Engineer: This site on the ketosteroid isomerase-related protein from Haloferax larsenii spreads aromatic and aliphatic side chains across strands and loops, with charged residues among them. A binder has to shield the greasy surface from water without burying a charge unpaired.

The target sequence is: MTTRNEDFSREDIDRIFEAWEDKDPVVPAEYWADDGVYIDPHYPESQYEGPEEVRRVLETSLQEIIAQPRLAIENLWKDDDTFVVEVQTNHRMMDGSEVDYPQVFVIETEDGEITRWQSYLPFSRPE

The starting minibinder is: SRVPIRPLLIIALSEAAEAPERTPEALRRIARRLVRRFHGLDPDSEEGARVVEELVDAFLEKYGPEFFP

Folding the sequences together gives this model.
């Protein structure tokens, strides 16, 4: 059985995106270390720490904001335990609109777990 | 492999927009940090300084002076 001591890889990112696109908040959140943080400018200004907080914010997003997530990896770079992922975001929103914008994720890992996931937008905050 | 300039522009924009002040000096500090972190270059070296200027120039070309107050 795999454990959190396995190296984090592109395959884990693929699994996280697949789960997100299946509207599953549990599988992605379980990758966070207990003290790992999630920072995303789409949400209130507080950080989210640990698997349970991450699961809750993802669940709220999937229930209230995003009808169908779609995330495509355009490019990925790895340096030691840090991943930089360029993503094209093409969500269908609960109000029926569709959004299309690039994001960059910087994902820091240790022992197969996410210690910091920071999302970067081509703008600091939607208005 | 080395992260290209394009994704670094998205990171730089997001960080510069959140900085306490939107100045060319703040942008340059961010650019120096990104070059060190993602290219592994000393921003005061000849090569590092050149990449910092490339990032700053690309930022200004894409987002323009309107980004600064």
């Amino acid at each position: 059985m795999t454990t959190r001591n396995e190296d984090f890889s592109r395959e884990d990112i693929d699994r996280i995106f697949e789960a997100w696109e299946d509207k599953d908040p549990v599988v992605p959140a379980e990758y966070w270390a207990d003290d790992g943080v999630y920072i995303d400018p789409h949400y209130p200004e507080s950080q989210y720490e640990g698997p349970e907080e991450v699961r809750r914010v993802l669940e709220t997003s999937l229930q209230e904001i995003i009808a169908q997530p779609r995330l495509a990896i355009e490019n990925l770079w790895k340096d030691d335990d840090t991943f930089v992922v360029e993503v094209q975001t093409n969500h269908r929103m609960m109000d029926g609109s569709e959004v299309d914008y690039p994001q960059v994720f910087v994902i820091e890992t240790e022992d197969g777990e996410i210690t910091r996931w920071q999302s970067y937008l081509p703008f600091s905050r939607p208005e | 492999s080395r992260v290209p300039i394009r994704p670094l522009l998205i990171i730089a924009l997001s960080e510069a927009a959140e900085a306490p002040e939107r100045t060319p000096e703040a942008l340059r500090r961010i650019a120096r940090r990104l070059v060190r972190r993602f290219h592994g270059l000393d921003p005061d070296s000849e090569e590092g300084a050149r990449v910092v200027e490339e990032l700053v120039d690309a930022f200004l070309e894409k987002y323009g002076p309107e980004f600064f107050p």

How do the two meet?

Analyst: The complexes are computer models, so every structure and binding outcome here is a prediction, not a measurement. The binder has 69 residues, and its opening loop and first helix run from target Trp77 and Val84, across Val104 and Tyr120, to the target loop around Pro122. From the second helix, Phe38 rests on target Val84 and Val106, and Arg37 pairs with target Glu108. Each variant is compared with the baseline, the best design so far.

Engineer: Is mutating binder arginine 6 to glycine tolerated without loss of affinity?

Analyst: Yes, and predicted affinity even improves, so Gly6 enters the baseline. Arg6, in the first helix, only grazes target Glu86, and glycine makes no lasting contact. The arginine may be a long, flexible side chain that earns little at the interface, but the contacts alone do not explain the gain.

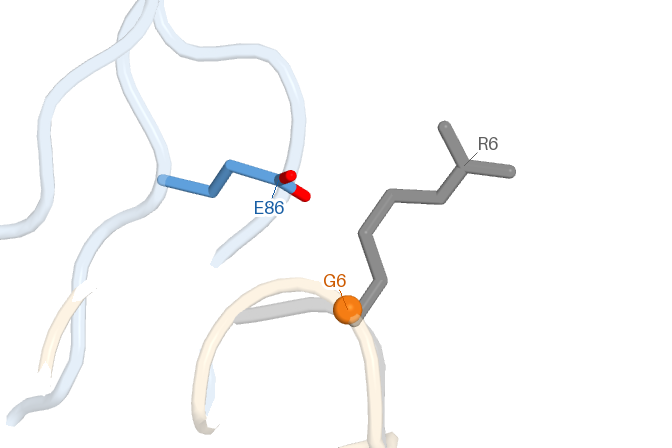
Binder arginine 6 to glycine near target Glu86, with the old side chain in gray, the new residue in orange and the target in blue. Throughout, dashed lines are the polar contacts of just the one model drawn; a bond that most other predictions lack is treated as absent in the text.

Engineer: Does the arginine 2 to isoleucine variant bind more tightly or more loosely than the baseline?

Analyst: More loosely in the prediction, so Arg2 stays. Either residue in this binder loop just brushes target Trp77. Isoleucine gains no packing, and a largely exposed position plausibly suits a charged side chain better.

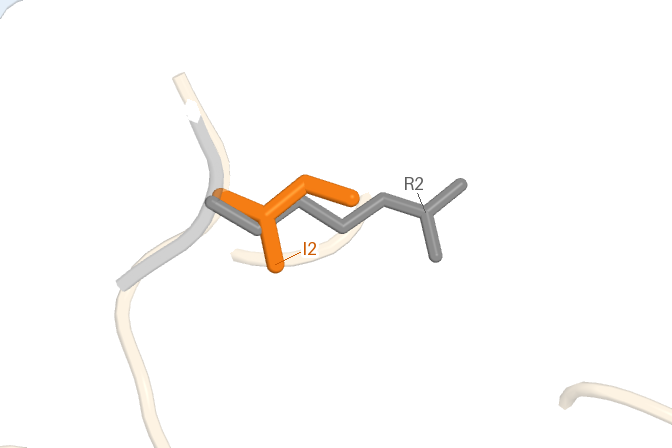
Binder arginine 2 to isoleucine, with no target residue near enough to draw.

Engineer: Any binding penalty from glutamate 18 to glutamine?

Analyst: None is predicted, and no bonus either, so the baseline keeps Glu18. This first-helix glutamate lies against target Arg125 and forms a salt bridge with it, whereas glutamine only skims target Pro41. An ion pair near solvent often gains little over leaving both charges hydrated, which may be why this one is dispensable.

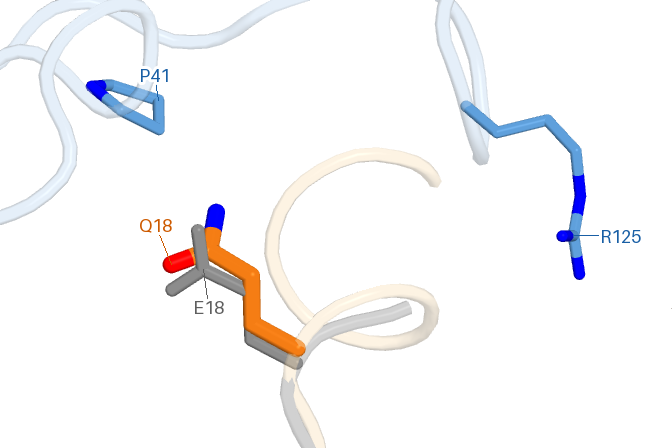
Binder glutamate 18 to glutamine, with target Pro41 and Arg125.

Engineer: Are proline 7 to alanine and glutamate 53 to glutamine tolerated together?

Analyst: Yes, with computed affinity about unchanged, and neither is adopted. In the first helix, alanine sits against target Trp77 as proline does, so a small nonpolar side chain seems adequate. Binder position 53, in the third helix, has no stable contact with the target in either form.

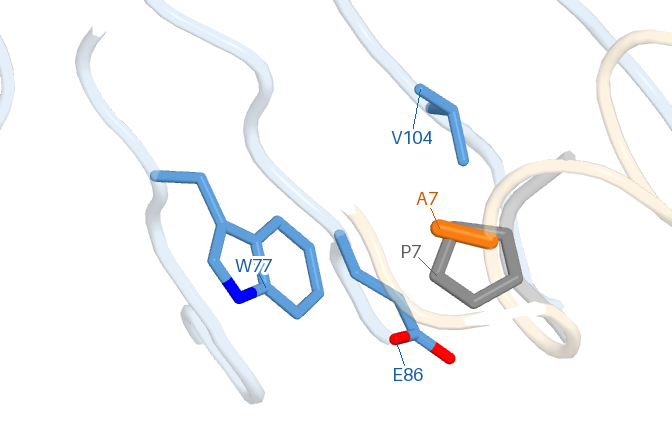
Binder proline 7 to alanine, with target Trp77, Glu86 and Val104.

Engineer: Does arginine 37 to tyrosine tighten or loosen binding?

Analyst: It loosens predicted binding, and Arg37 remains. The second helix's salt bridge to target Glu108 becomes a hydrogen bond. Elsewhere, binder Ser14 gains a hydrogen bond to the backbone of target Leu121, while binder Val3 and Ile10 come off target Trp77 and Tyr120, respectively. A neutral ring is probably a poorer partner for this carboxylate, though the shifted packing may contribute.

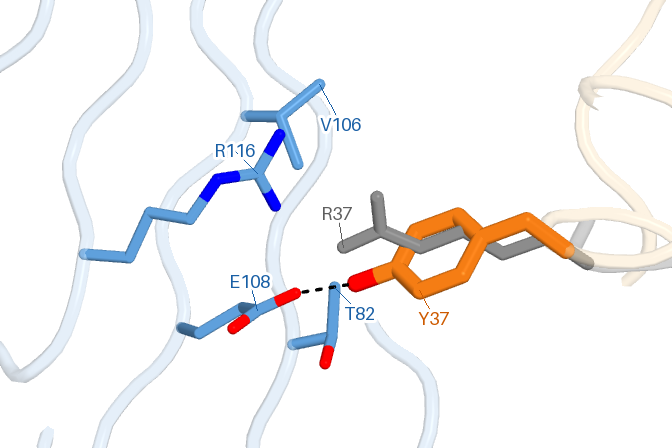
Binder arginine 37 to tyrosine, with target Thr82, Val106, Glu108 and Arg116.

Engineer: Is there a penalty for valine 3 to proline?

Analyst: The models show neither penalty nor bonus, so Val3 stays. Both residues let the binder's opening loop cover target Trp77 and Val84, suggesting that either compact hydrocarbon serves. A new backbone hydrogen bond between binder Ser1 and target Lys78 brings no evident net benefit.

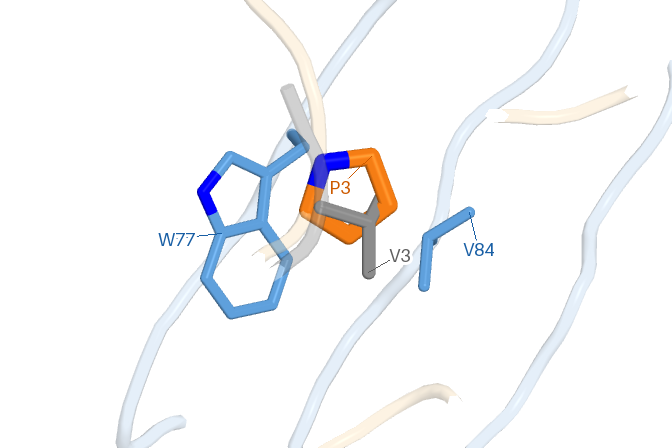
Binder valine 3 to proline, with target Trp77 and Val84.

Engineer: Can the binder take valine 3 to isoleucine along with isoleucine 11 to phenylalanine without losing affinity?

Analyst: No, predicted affinity falls sharply, and both are dropped. In the baseline, Val3 touches target Trp77 and Val84, and Ile11, in the first helix, meets target Val104 and Tyr120. The variant cannot be placed reliably on the target, so its contacts are unknown. A rigid ring at position 11 might crowd the interface, but neither mutation can be blamed separately.

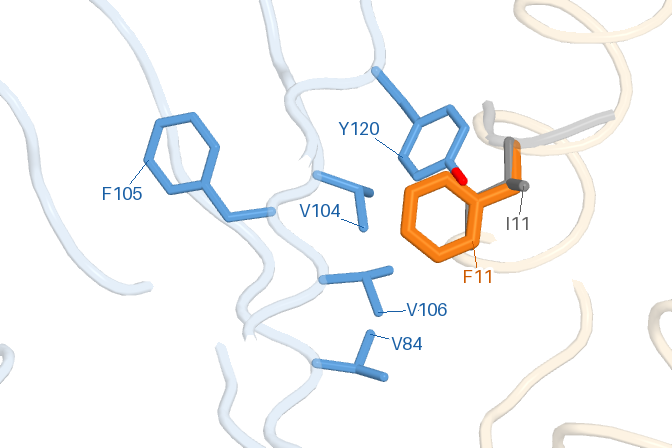
Binder isoleucine 11 to phenylalanine, overlaid on the earlier design's pose, with target Val84, Val104, Phe105, Val106 and Tyr120.

Engineer: With isoleucine 11 to methionine and alanine 17 to phenylalanine, is binding tighter or looser?

Analyst: Tighter, as modelled, and both first-helix mutations join the baseline. Met11 keeps the contacts with target Val104 and Tyr120. Phe17 settles against target Phe123 and Ser124, which alanine hardly reaches. Binder Ser14 also gains packing against target Leu121 and a hydrogen bond to its backbone. Flexible methionine may help the helix seat while the ring covers more of the loop, but the credit belongs to the pair.

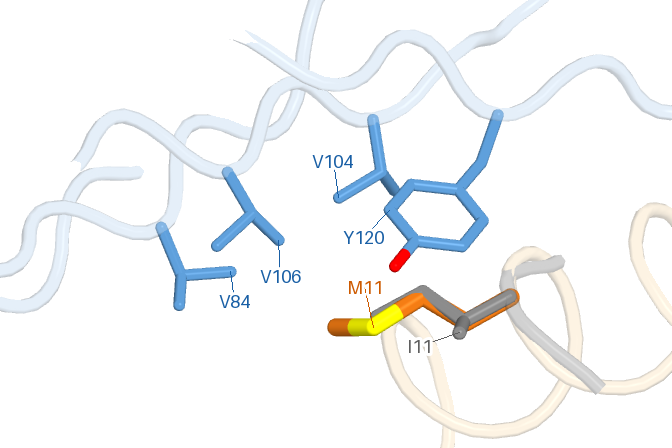
Binder isoleucine 11 to methionine, with target Val84, Val104, Val106 and Tyr120.

Engineer: Any binding cost from proline 4 to tyrosine?

Analyst: Yes, a large predicted one, so Pro4 is retained. Both residues lie against target Trp77, and binder Ile10 loses its contact with target Tyr120, which hardly explains so large a drop. Proline restricts the backbone and may hold the opening loop in a shape that the larger, freer tyrosine cannot maintain.

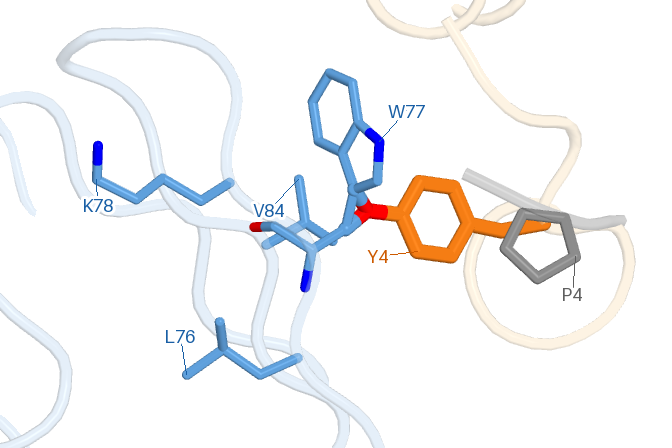
Binder proline 4 to tyrosine, with target Leu76, Trp77, Lys78 and Val84.

Engineer: Is proline 4 to tyrosine tolerated when combined with isoleucine 10 to phenylalanine?

Analyst: No, computed affinity is far lower, and the baseline stands. The models yield no trustworthy arrangement of this complex. In the baseline, Pro4 meets target Trp77, while Ile10 on the first helix nestles among target Pro102, Gln103, Val104 and Tyr120. Phenylalanine might fit poorly there, but Tyr4 is already very damaging alone, so this shows only that Phe10 does not rescue it.

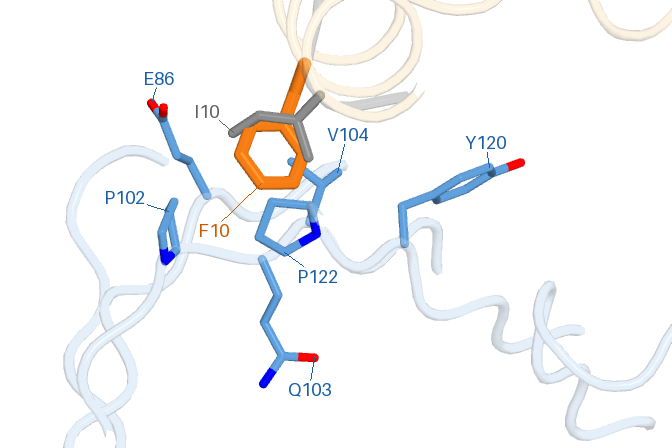
Binder isoleucine 10 to phenylalanine, with target Glu86, Pro102, Gln103, Val104, Tyr120 and Pro122.

Engineer: Does the histidine 39 to asparagine variant hold the target more tightly or more loosely?

Analyst: More tightly, by prediction, and Asn39 is carried forward. Neither residue at this second-helix position touches the target consistently, and binder Ile10 even loses its contact with target Tyr120. The contacts do not account for the gain; an effect on the binder's own conformation is possible.

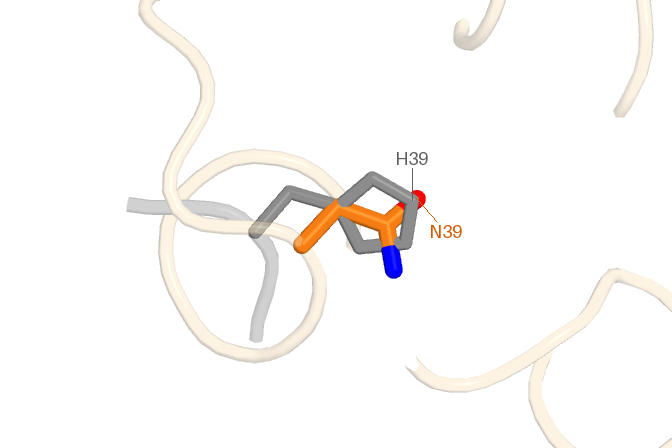
Binder histidine 39 to asparagine, with no target residue within drawing range.

Engineer: Does proline 7 to glycine carry a penalty?

Analyst: Yes, a heavy one in predicted binding, so Pro7 stays. Proline presses against target Trp77 and Glu86, whereas glycine merely grazes target Glu86 and Val104. Binder Ile10 picks up a contact with that glutamate. Since alanine keeps the tryptophan contact and is tolerated in the earlier paired variant, the likely trouble is having no side chain at all, perhaps compounded by a floppier helix next to binder Gly6.

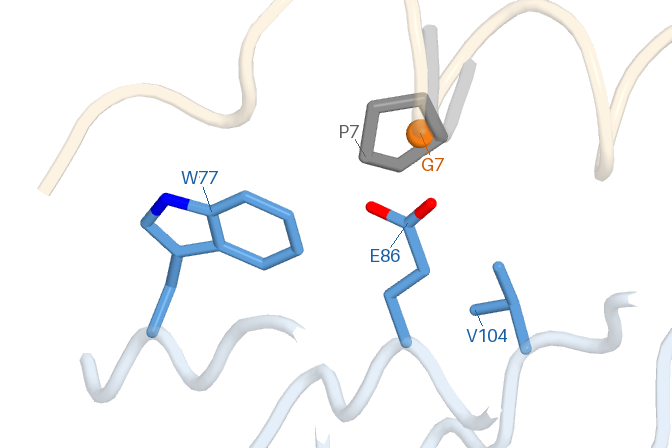
Binder proline 7 to glycine, with target Trp77, Glu86 and Val104.

Engineer: Is phenylalanine 17 to leucine tolerated?

Analyst: Yes, with expected affinity about the same, and the baseline keeps Phe17. Leucine still reaches target Phe123, although it gives up target Ser124. The position apparently needs no aromatic ring, as another sizeable hydrophobic side chain does about as well.

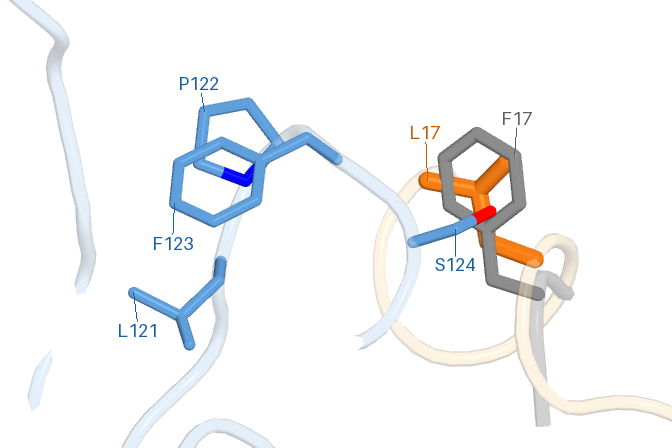
Binder phenylalanine 17 to leucine, with target Leu121, Pro122, Phe123 and Ser124.

Engineer: Does leucine 13 to alanine make binding tighter or looser?

Analyst: Tighter in the models, so Ala13 becomes part of the baseline. Both residues touch target Pro122 from the first helix, but with alanine, binder Ile10 gains contacts with target Tyr120, Leu121 and Pro122. The inference is that leucine acts as a spacer, and trimming it lets the neighbouring turn of helix approach the target.

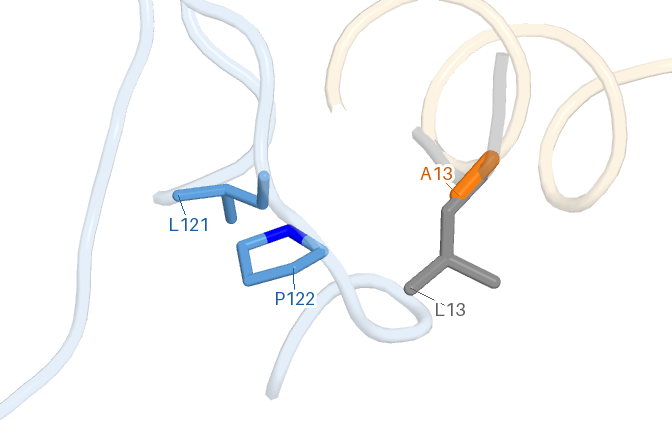
Binder leucine 13 to alanine, with target Leu121 and Pro122.

Engineer: Any penalty from alanine 13 to methionine?

Analyst: Yes, predicted binding weakens, and Ala13 stays. Methionine still meets target Pro122, but binder Ile10 loses target Leu121. With both leucine and methionine faring worse than alanine, this spot seems to favor a small side chain, even over a flexible larger one.

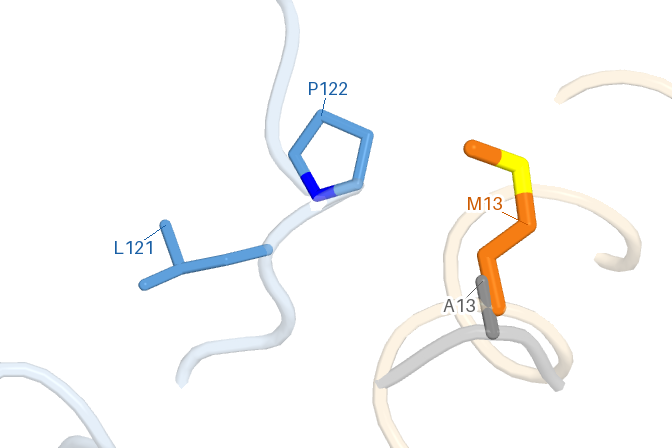
Binder alanine 13 to methionine, with target Leu121 and Pro122.

Engineer: Is methionine 11 to valine tolerated without loss of affinity?

Analyst: No, the predicted loss is large, and Met11 is kept. Valine still touches target Val104 and Tyr120, but binder Ile10 separates from target Tyr120 and Leu121. Tyr63, in the binder's third helix, also loses its hydrogen bond to the backbone of target Pro122. Valine is shorter than methionine or isoleucine and less suited to a helix, so it may keep its own contacts at the expense of how the binder sits.

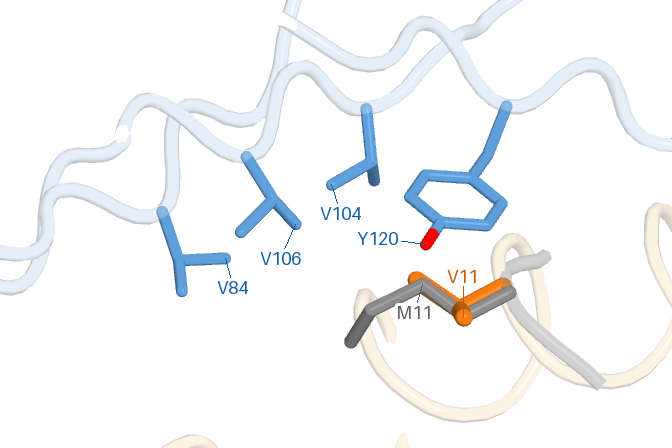
Binder methionine 11 to valine, with target Val84, Val104, Val106 and Tyr120.

Engineer: Which design is best overall?

Analyst: The one combining arginine 6 to glycine, isoleucine 11 to methionine, leucine 13 to alanine, alanine 17 to phenylalanine and histidine 39 to asparagine. It is predicted to bind far better than the starting design, and its interface is modelled with confidence.

Its sequence is: SRVPIGPLLIMAASEAFEAPERTPEALRRIARRLVRRFNGLDPDSEEGARVVEELVDAFLEKYGPEFFP

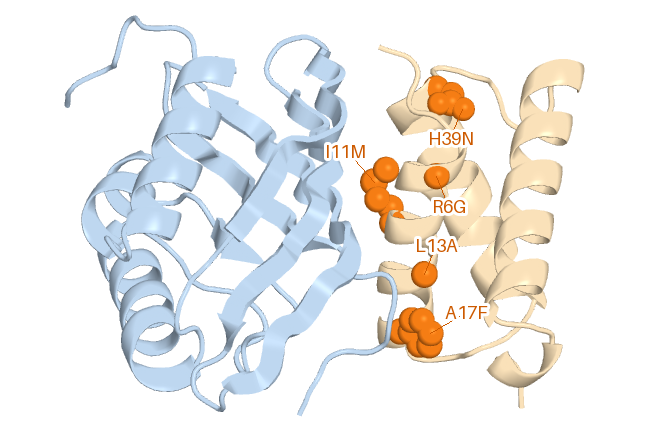
The whole final complex, with the target in pale blue, the binder in pale orange and the side chains that differ from the start as orange spheres.

Engineer: What does this target want from a binder?

Analyst: The predictions favor a closely seated, mostly nonpolar first helix. Binder Ile10 and Met11 cover target Val104 and Tyr120, a small Ala13 faces target Pro122, and Ser14 hydrogen bonds to the backbone of target Leu121. At binder position 17, either phenylalanine or leucine serves against target Phe123.

Around target Trp77, they favor compact binder residues: valine or proline at 3, proline at 4, and proline or probably alanine at 7. On the second helix, Phe38 supplies hydrophobic cover, though no variant tests it, and Arg37 offers a positive charge to target Glu108. The salt bridge from binder Glu18 appears optional, while Gly6 and Asn39 help without steady target contact.

The predictions argue against isoleucine at binder position 2, tyrosine at 4 or 37, glycine at 7, valine at 11 and bulk at 13. Phenylalanine at 10 or 11 remains suspect, though each appears only alongside another mutation.